Interviewer: The target is 7,8-dihydroneopterin aldolase from a Gammaproteobacteria bacterium, and the binder is a nanobody, numbered sequentially along its chain.

Target sequence: MRIEIERLRVDATIGAYAEERLIEQTLWLDITLDYEAELATATDTFEHAVDYDALTRRLSAYVKESKFVLIETAAKRCCDFLFESFPVRSVTVVVSKPSALERAETVRAIAQKPDQ

Starting nanobody: QVKLQQSGGGLVQPGGSLRLSCAASESVISRSTVGWYRQAPGNQRELVATISPEDKTAYADSVKGRFTISRDNAKNTVYLQMNNLEPGDTAVYYCNLGVKDEFGELWYYWGQGTQVTVSS

The two are predicted to dock like this:
């Protein structure tokens, strides 16, 4: 089963500049999950299906608390967090920072687990 | 807070048997959904067996009839009995518990992994 969560908004501290360490900026997260749904339905249990509401709440809290400097680190650590916290086969996280560059609409970092 | 300690595993010849154990640090097994996962190098982590709190079981087709998941609530331990092992069963095996907290929210816990090697 593949599930996509598009444009999860997270307001968090991100960036290396001193002024950035004092504020929150909007990050957009796109999350792709792959998990085993067929065995979960055979036992009629929710526990092996992914609870998307819990996932998005826990991930958002993790990003806010972490105060990442680099979006590359944020993307990698979000993948690690989700892969450790949920019974997924694979996860891809895209972290977008639209405020990063004046001459670009956004900058994205893309990470996945397991690594290909 | 729940910690899972795995044991069992090792090297076995084709056709052999192993029993994997997964012991929880708290008395949670009776109310947990348990999954056994395996991961071979270069592959995704796959669910091979699951048991619900109501003792409903399901197995991946690749292990059906050869593997049996069970639990012992008194020992707070889950088992995977693996019979007629084949070289394709070589992987690191992980137990996973899905446990609801007092607010009904679901939390997942992983064991540390146990290597199973079936020599040809």
């Amino acid at each position: 089963m593949r599930i996509e969560i598009e444009r999860l908004r997270v307001d968090a501290t991100i960036g290396a500049y001193a002024e950035e360490r004092l504020i929150e900026q909007t990050l957009w997260l796109d999350i792709t999950l792959d998990y085993e749904a067929e065995l979960a339905t055979a036992t009629d249990t929710f526990e092996h299906a992914v609870d998307y509401d819990a996932l998005t709440r826990r991930l958002s809290a993790y990003v806010k608390e972490s105060k990442f400097v680099l979006i590359e680190t944020a993307a990698k650590r979000c993948c690690d967090f989700l892969f450790e916290s949920f019974p997924v086969r694979s996860v891809t996280v895209v972290v977008s920072k639209p405020s990063a560059l004046e001459r670009a609409e956004t900058v994205r970092a893309i990470a996945q687990k397991p690594d290909q | 807070q729940v910690k899972l300690q795995q044991s069992g595993g090792g090297l076995v010849q084709p056709g052999g048997s192993l029993r994997l154990s997964c012991a929880a640090s708290e008395s949670v097994i009776s109310r947990s959904t348990v999954g056994w996962y395996r991961q071979a190098p270069g592959n995704q982590r796959e669910l091979v067996a699951t048991i619900s709190p109501e003792d409903k079981t399901a197995y991946a087709d690749s292990v059906k009839g050869r593997f049996t998941i069970s639990r012992d609530n008194a020992k707070n331990t889950v088992y995977l009995q693996m019979n007629n092992l084949e070289p394709g069963d070589t992987a690191v095996y992980y137990c996973n518990l899905g446990v609801k907290d007092e607010f009904g929210e679901l939390w997942y816990y992983w064991g540390q992994g146990t290597q199973v090697t079936v020599s040809s």

What does the site look like?

Designer: It spans helices, strands and loops. The target offers basic Arg57 and Arg58, acidic Glu36, Glu38 and Glu47, and a stretch from Phe83 to Ser90. In the starting nanobody, CDR3 residues Glu105 to Tyr108 reach the two arginines and that stretch, which framework Arg45 and Trp110 also meet. All structures and binding effects here come from computation, not measurement.

Interviewer: If we introduce p.Ser52Ala and p.Trp107Asn, should we expect the binder to improve?

Designer: No, expect a steep decline. In the starting design, our first reference, CDR2 Ser52 only grazes target Thr45, while Trp107 lies against target Arg58. The mutant has no reliable pose. An indole offers arginine a broad face that asparagine lacks, which may matter, though both replacements arrive together.

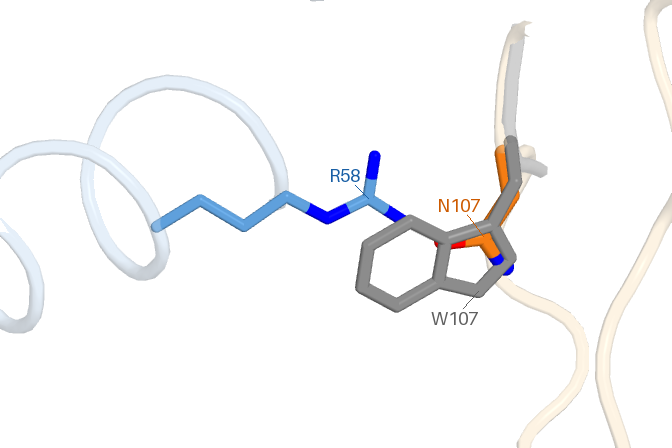
The p.Trp107Asn replacement beside target Arg58, with the old side chain gray, the new one orange and target residues blue. Throughout, dashed lines are the polar contacts of just the one model drawn; only those that persist from model to model count as bonds in the text.

Interviewer: How would you characterise the impact of p.Tyr59Phe and p.Asn96Thr on the bound state?

Designer: It is predicted to be essentially unaltered. CDR2 position 59 brushes target Leu39 with or without its hydroxyl. In CDR3, Thr96 gives up asparagine's faint contact with target Pro87, and binder Trp110 stops packing against target Glu84. Both replaced positions seem peripheral, and the reference stays.

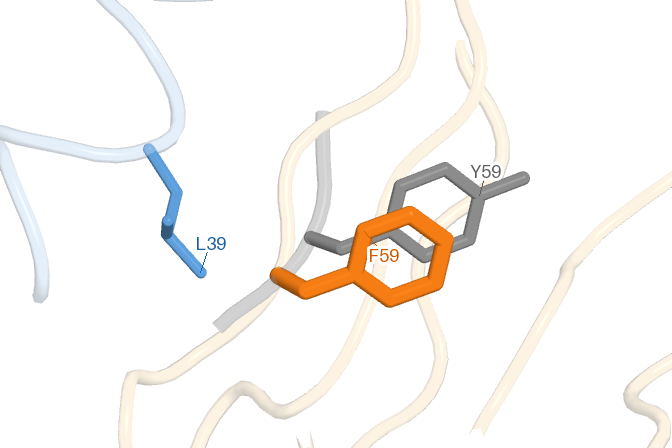
The p.Tyr59Phe replacement near target Leu39.

Interviewer: Tell me what p.Gly98Gln and p.Leu106Ile do to affinity for the target.

Designer: They lower the predicted affinity. Both are in CDR3, where Gln98 only skims the target. Ile106 keeps the backbone hydrogen bond to target Arg58 but loses leucine's packing against target Phe46 and Glu47, perhaps because it branches closer to the backbone. Binder Tyr108 gains a hydrogen bond to the target's Asp51 backbone, but it and binder Glu105 and Trp110 each lose some packing.

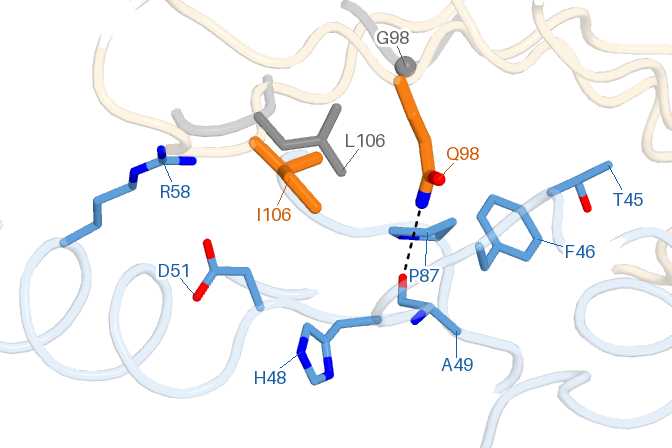
The p.Leu106Ile and p.Gly98Gln replacements with target Phe46, His48, Ala49, Arg58 and Pro87.

Interviewer: Are p.Val34Leu and p.Ala58Phe expected to be affinity-enhancing or affinity-reducing?

Designer: Expected to be enhancing, so this mutant becomes the reference. In CDR2, Ala58 rests on target Leu39, whereas Phe58 lies against target Glu36 and Glu38, plausibly along their side-chain carbons. CDR1 Leu34 makes no lasting contact, where valine grazes target His48. Binder Arg45 gains a backbone-to-backbone hydrogen bond with target Arg89, while binder Leu47, Leu106 and Tyr108 each give up a contact. The credit belongs to the pair.

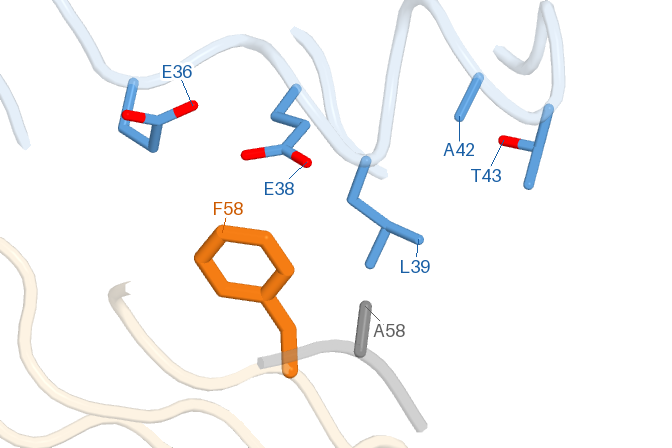
The p.Ala58Phe replacement with target Glu36, Glu38 and Leu39.

Interviewer: Should we expect improvement from p.Phe58Ala with p.Tyr108Trp?

Designer: No, expect no meaningful change. Ala58 leaves the two target glutamates, while binder Leu47 and Thr50 settle against target Leu39. Trp108 keeps tyrosine's packing on target Phe86 and Pro87, though not Ser85. Another large aromatic apparently fits there, and Phe58 is dispensable in this combination. The reference keeps Phe58 and Tyr108.

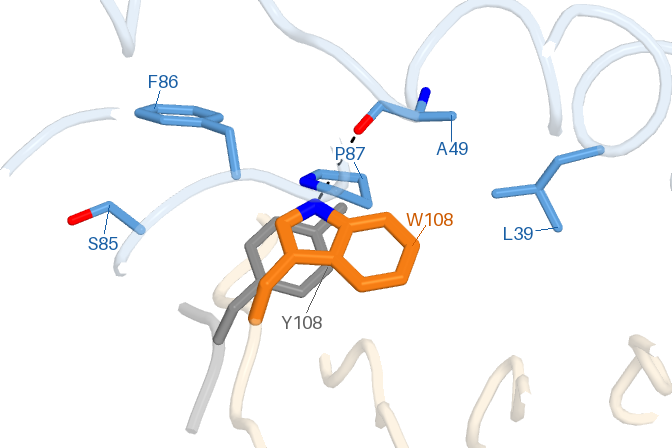
The p.Tyr108Trp replacement with target Ser85, Phe86 and Pro87.

Interviewer: What happens to the bound state with p.Phe58Ala and p.Leu106Thr?

Designer: It is predicted to be destabilised. Ala58 again leaves the target glutamates, and Thr106 retains the backbone bond to target Arg58. Further off, binder Gln44 loses target Ser90, and binder Arg45 loses its backbone pairing with target Arg89. The previous mutant tolerates Ala58, so suspicion falls on the smaller, more polar threonine, although Trp108 might be compensating in that earlier case.

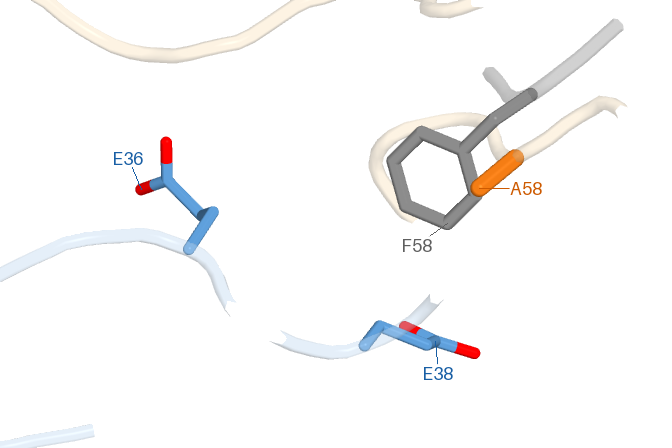
The p.Phe58Ala replacement with target Glu36 and Glu38.

Interviewer: Tell me how p.Thr33Lys and p.Tyr108Val affect affinity.

Designer: They lower it sharply in the prediction. In CDR1, Lys33 hydrogen-bonds to target His48, where threonine just brushes target Glu47. But Val108 hardly reaches the target's Ser85 to Pro87 patch that tyrosine covers, and binder Phe58 loses target Glu36. Valine is probably too short to replace a ring, and the new hydrogen bond does not rescue the mutant.

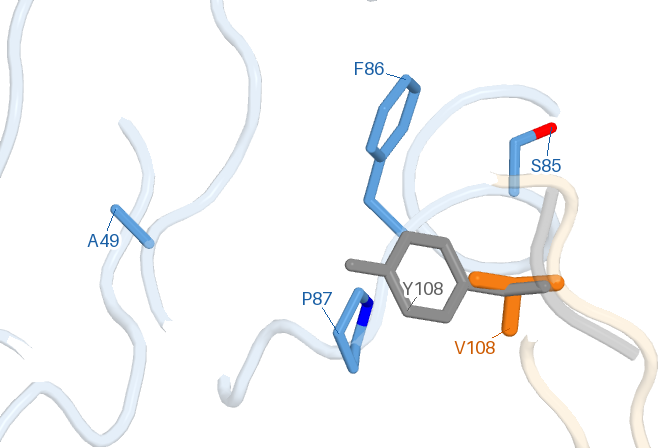
The p.Tyr108Val replacement with target Ser85, Phe86 and Pro87.

Interviewer: Would you expect p.Pro53Glu and p.Glu105Met to enhance or reduce affinity?

Designer: Expected to reduce it greatly, with no dependable pose. CDR2 Pro53 has no lasting target contact, whereas Glu105 forms salt bridges with target Arg57 and Arg58 and packs against target Ala54. Neutral methionine cannot make those bridges. That is the likelier cause, though removing proline could also loosen CDR2.

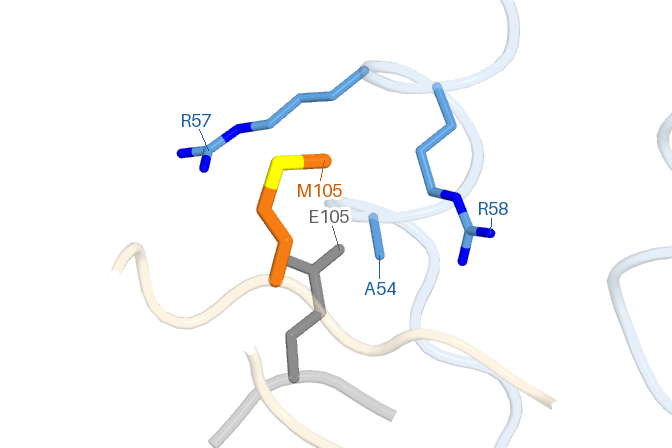
The p.Glu105Met replacement with target Ala54, Arg57 and Arg58.

Interviewer: If we introduce p.Trp107Ala and p.Tyr108Val, should the binder improve?

Designer: No, expect a large decline. In the reference these neighbouring rings cover target Arg58 and the Ser85 to Pro87 patch. Two small aliphatic side chains offer much less surface, which presumably explains why no convincing pose emerges.

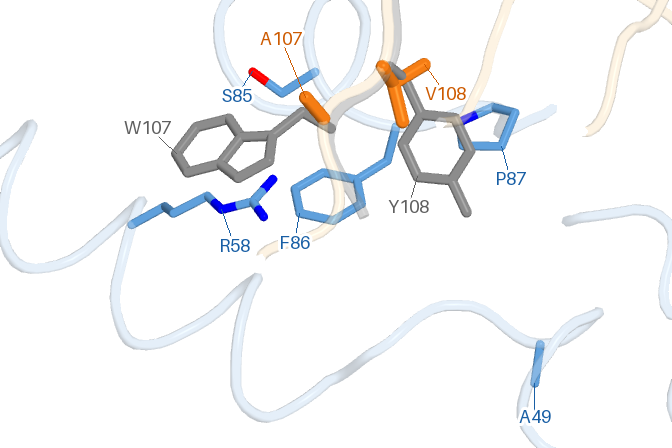
The p.Tyr108Val and p.Trp107Ala replacements laid onto the reference pose, with target Arg58, Ser85, Phe86 and Pro87.

Interviewer: How would you characterise the bound state with p.Phe58Pro and p.Leu106Phe?

Designer: Strongly destabilised, by prediction. The pose shifts, and Pro58 meets target Leu39 instead of the glutamates. Phe106 keeps its backbone bond and adds packing against target Phe46 and Glu47, while binder Tyr108 trades target Ser85 for a backbone bond to target Ala49. Binder Gln44 and Arg45 both lose contacts with target Arg89. Local gains may come at the framework's expense, or proline may distort CDR2.

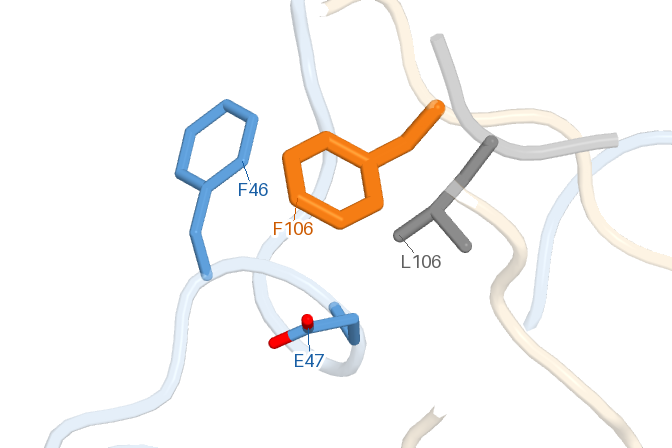
The p.Leu106Phe replacement with target Phe46 and Glu47.

Interviewer: Tell me what p.Glu105Trp and p.Leu106Glu do to affinity.

Designer: They lower the predicted affinity greatly, and the pose is uncertain. Trp105 cannot form salt bridges with the target arginines. Leu106 bonds to target Arg58 through its backbone, so a glutamate there may point the wrong way to take over, perhaps towards the target's acidic Glu47 or Asp51.

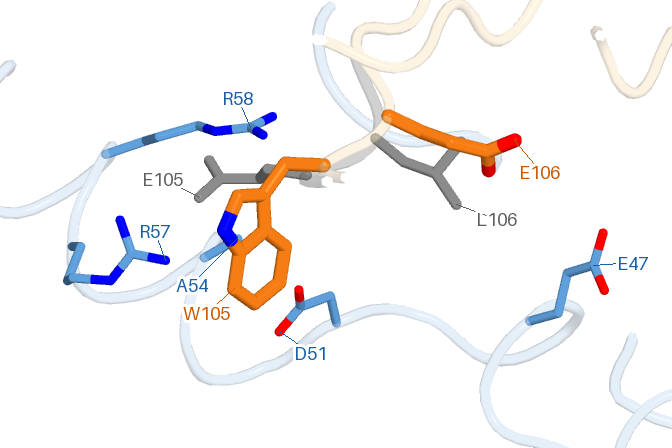
The p.Glu105Trp and p.Leu106Glu replacements laid onto the reference pose, with target Glu47, Asp51, Arg57 and Arg58.

Interviewer: Are p.Leu106Pro and p.Tyr108Ala expected to be enhancing or reducing?

Designer: Expected to be heavily reducing, with no trustworthy pose. Proline constrains the backbone just where it bonds to target Arg58, and alanine removes the ring covering target Phe86 and Pro87. Either could undermine the hold of CDR3.

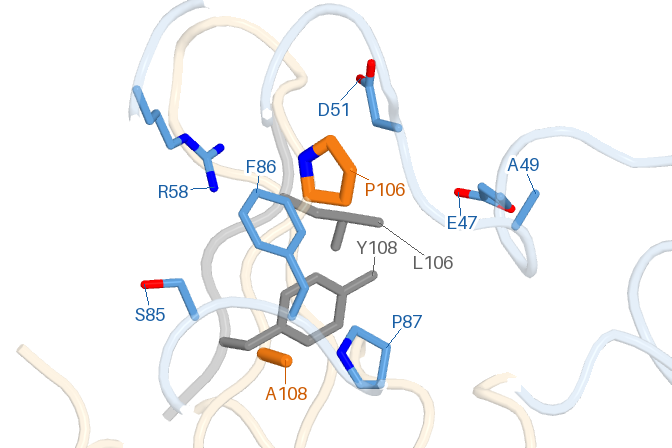
The p.Tyr108Ala and p.Leu106Pro replacements with target Arg58, Ser85, Phe86 and Pro87.

Interviewer: With p.Gly98Ala and p.Val99Arg, should we expect a better binder?

Designer: Yes, improvement is expected, and this becomes the reference. Neither CDR3 position makes lasting contact with the target before or after, so contacts do not explain the gain. Alanine might stiffen the loop, or arginine might suit a target rich in acidic residues, but both ideas are conjecture.

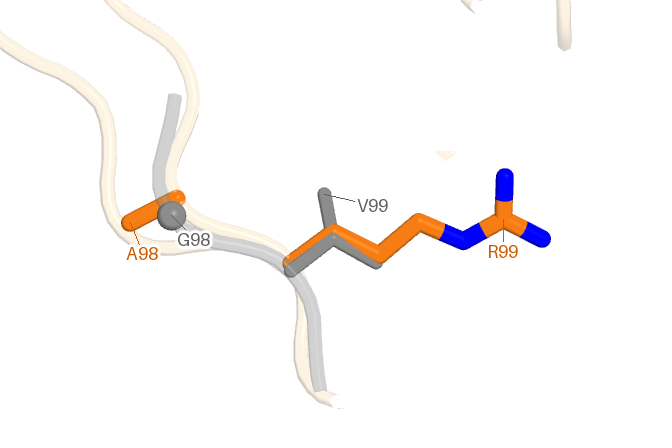
The p.Gly98Ala and p.Val99Arg replacements, with no target residue close enough to draw.

Interviewer: What is the impact of p.Phe58His and p.Tyr108Ala on the bound state?

Designer: It is predicted to be severely destabilised, and no pose is credible. Histidine puts a smaller, polar ring where phenylalanine meets target Glu36 and Glu38. Ala108 again removes the ring from the target's Ser85 to Pro87 patch. Every mutant so far with a small residue at 108 fares badly, making that the stronger suspect.

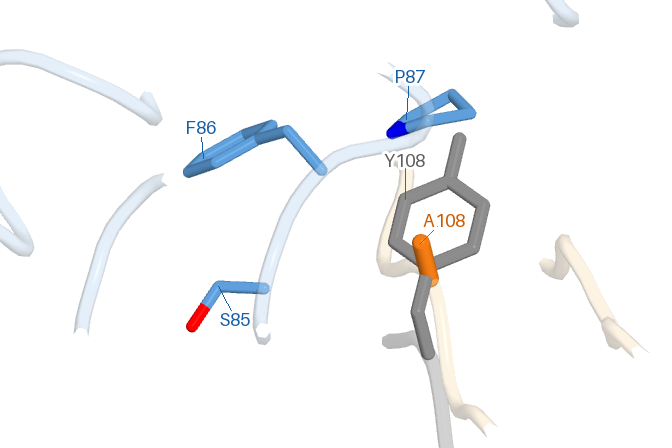
The p.Tyr108Ala replacement with target Ser85, Phe86 and Pro87.

Interviewer: Tell me where p.Phe58Tyr and p.Glu105Tyr leave affinity.

Designer: Far lower, as modelled, without a reliable pose. Tyr58 merely adds a hydroxyl to the ring beside the target glutamates, whereas Tyr105 removes the charge facing target Arg57 and Arg58. The lost salt bridges seem the better explanation, and aromatic bulk appears no substitute for them.

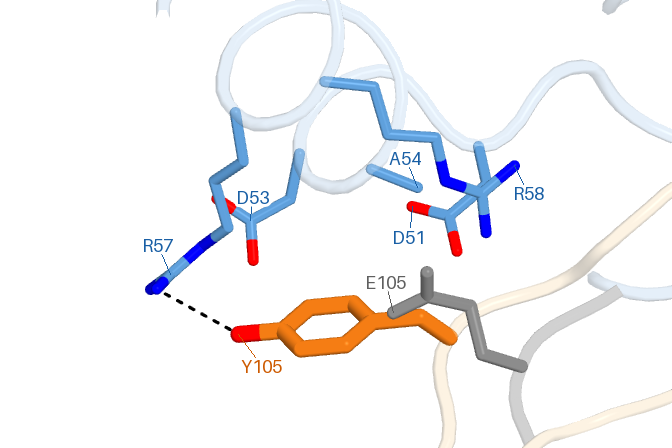
The p.Glu105Tyr replacement with target Ala54, Arg57 and Arg58.

Interviewer: Should p.Lys100Arg and p.Glu105Ser be enhancing or reducing?

Designer: Expected to be reducing. In CDR3, Arg100 forms a salt bridge with target Glu47, which lysine only brushes. Short, neutral Ser105 just skims target Asp51, Arg57 and Arg58. The new bridge apparently cannot make up for those lost. The decline is milder than with the other replacements at 105, which could reflect either Arg100 or serine's small size.

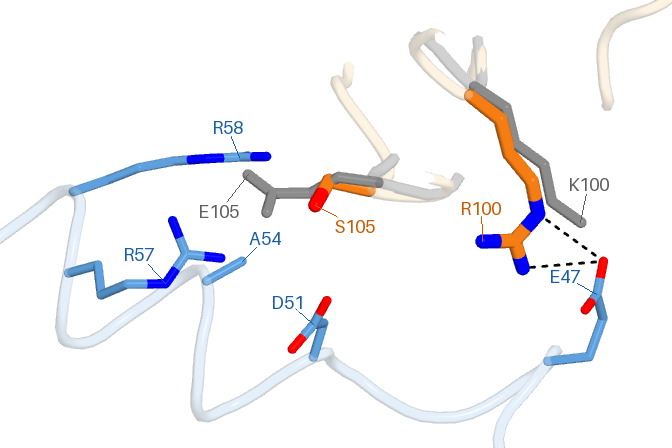
The p.Glu105Ser and p.Lys100Arg replacements with target Glu47, Asp51, Arg57 and Arg58.

Interviewer: If we introduce p.Leu106Phe and p.Tyr108Lys, should we expect improvement?

Designer: No, expect a steep decline and no settled pose. Lysine offers a flexible, charged chain where tyrosine lays a flat ring on target Phe86 and Pro87. Phe106 adds bulk beside the backbone bond to target Arg58 and also appears in an earlier poor mutant, so both may contribute.

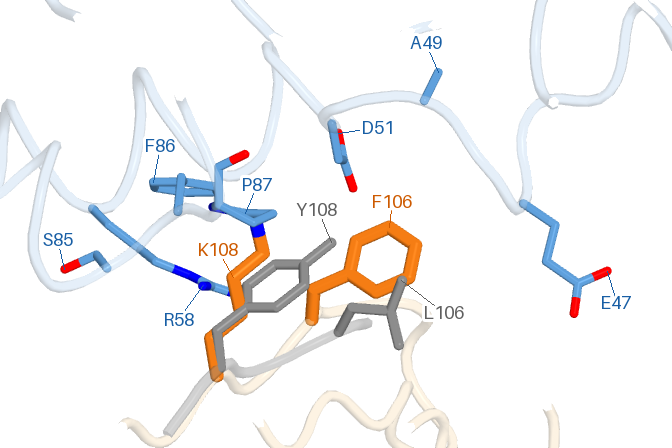
The p.Tyr108Lys and p.Leu106Phe replacements laid onto the reference pose, with target Arg58, Ser85, Phe86 and Pro87.

Interviewer: Which design comes out best overall?

Designer: The one carrying p.Val34Leu, p.Ala58Phe, p.Gly98Ala and p.Val99Arg. It is predicted to bind far better than the starting nanobody, with moderate confidence in the modelled interface.

Its sequence: QVKLQQSGGGLVQPGGSLRLSCAASESVISRSTLGWYRQAPGNQRELVATISPEDKTFYADSVKGRFTISRDNAKNTVYLQMNNLEPGDTAVYYCNLARKDEFGELWYYWGQGTQVTVSS

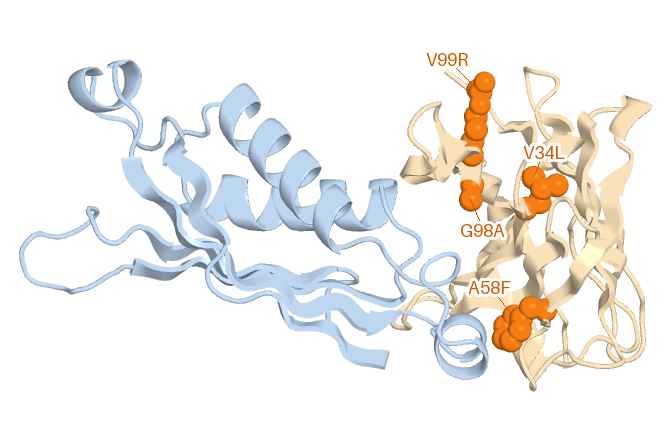
The whole final complex, with the target pale blue, the binder pale orange and side chains that differ from the start as orange spheres.

Interviewer: So what does this target want from a binder?

Designer: The predictions favor keeping the CDR3 core: acidic Glu105 against target Arg57 and Arg58, Leu106 with its backbone bonded to target Arg58, Trp107 against that same arginine, and a large aromatic at 108, tyrosine or possibly tryptophan, over target Phe86 and Pro87. Framework Gln44, Arg45 and Trp110 hold the target's Phe83 to Ser90 stretch, though no mutant tests them directly. Binder Phe58 suits target Glu36 and Glu38 without appearing essential, and the gain with Ala98 and Arg99 suggests room for improvement away from direct contact.

Because replacements come in pairs, each single-position lesson is an inference. Still, the predictions favor avoiding neutral residues at 105, substitutes for leucine at 106, small residues at 107, and small or charged ones at 108, even when a new contact appears elsewhere.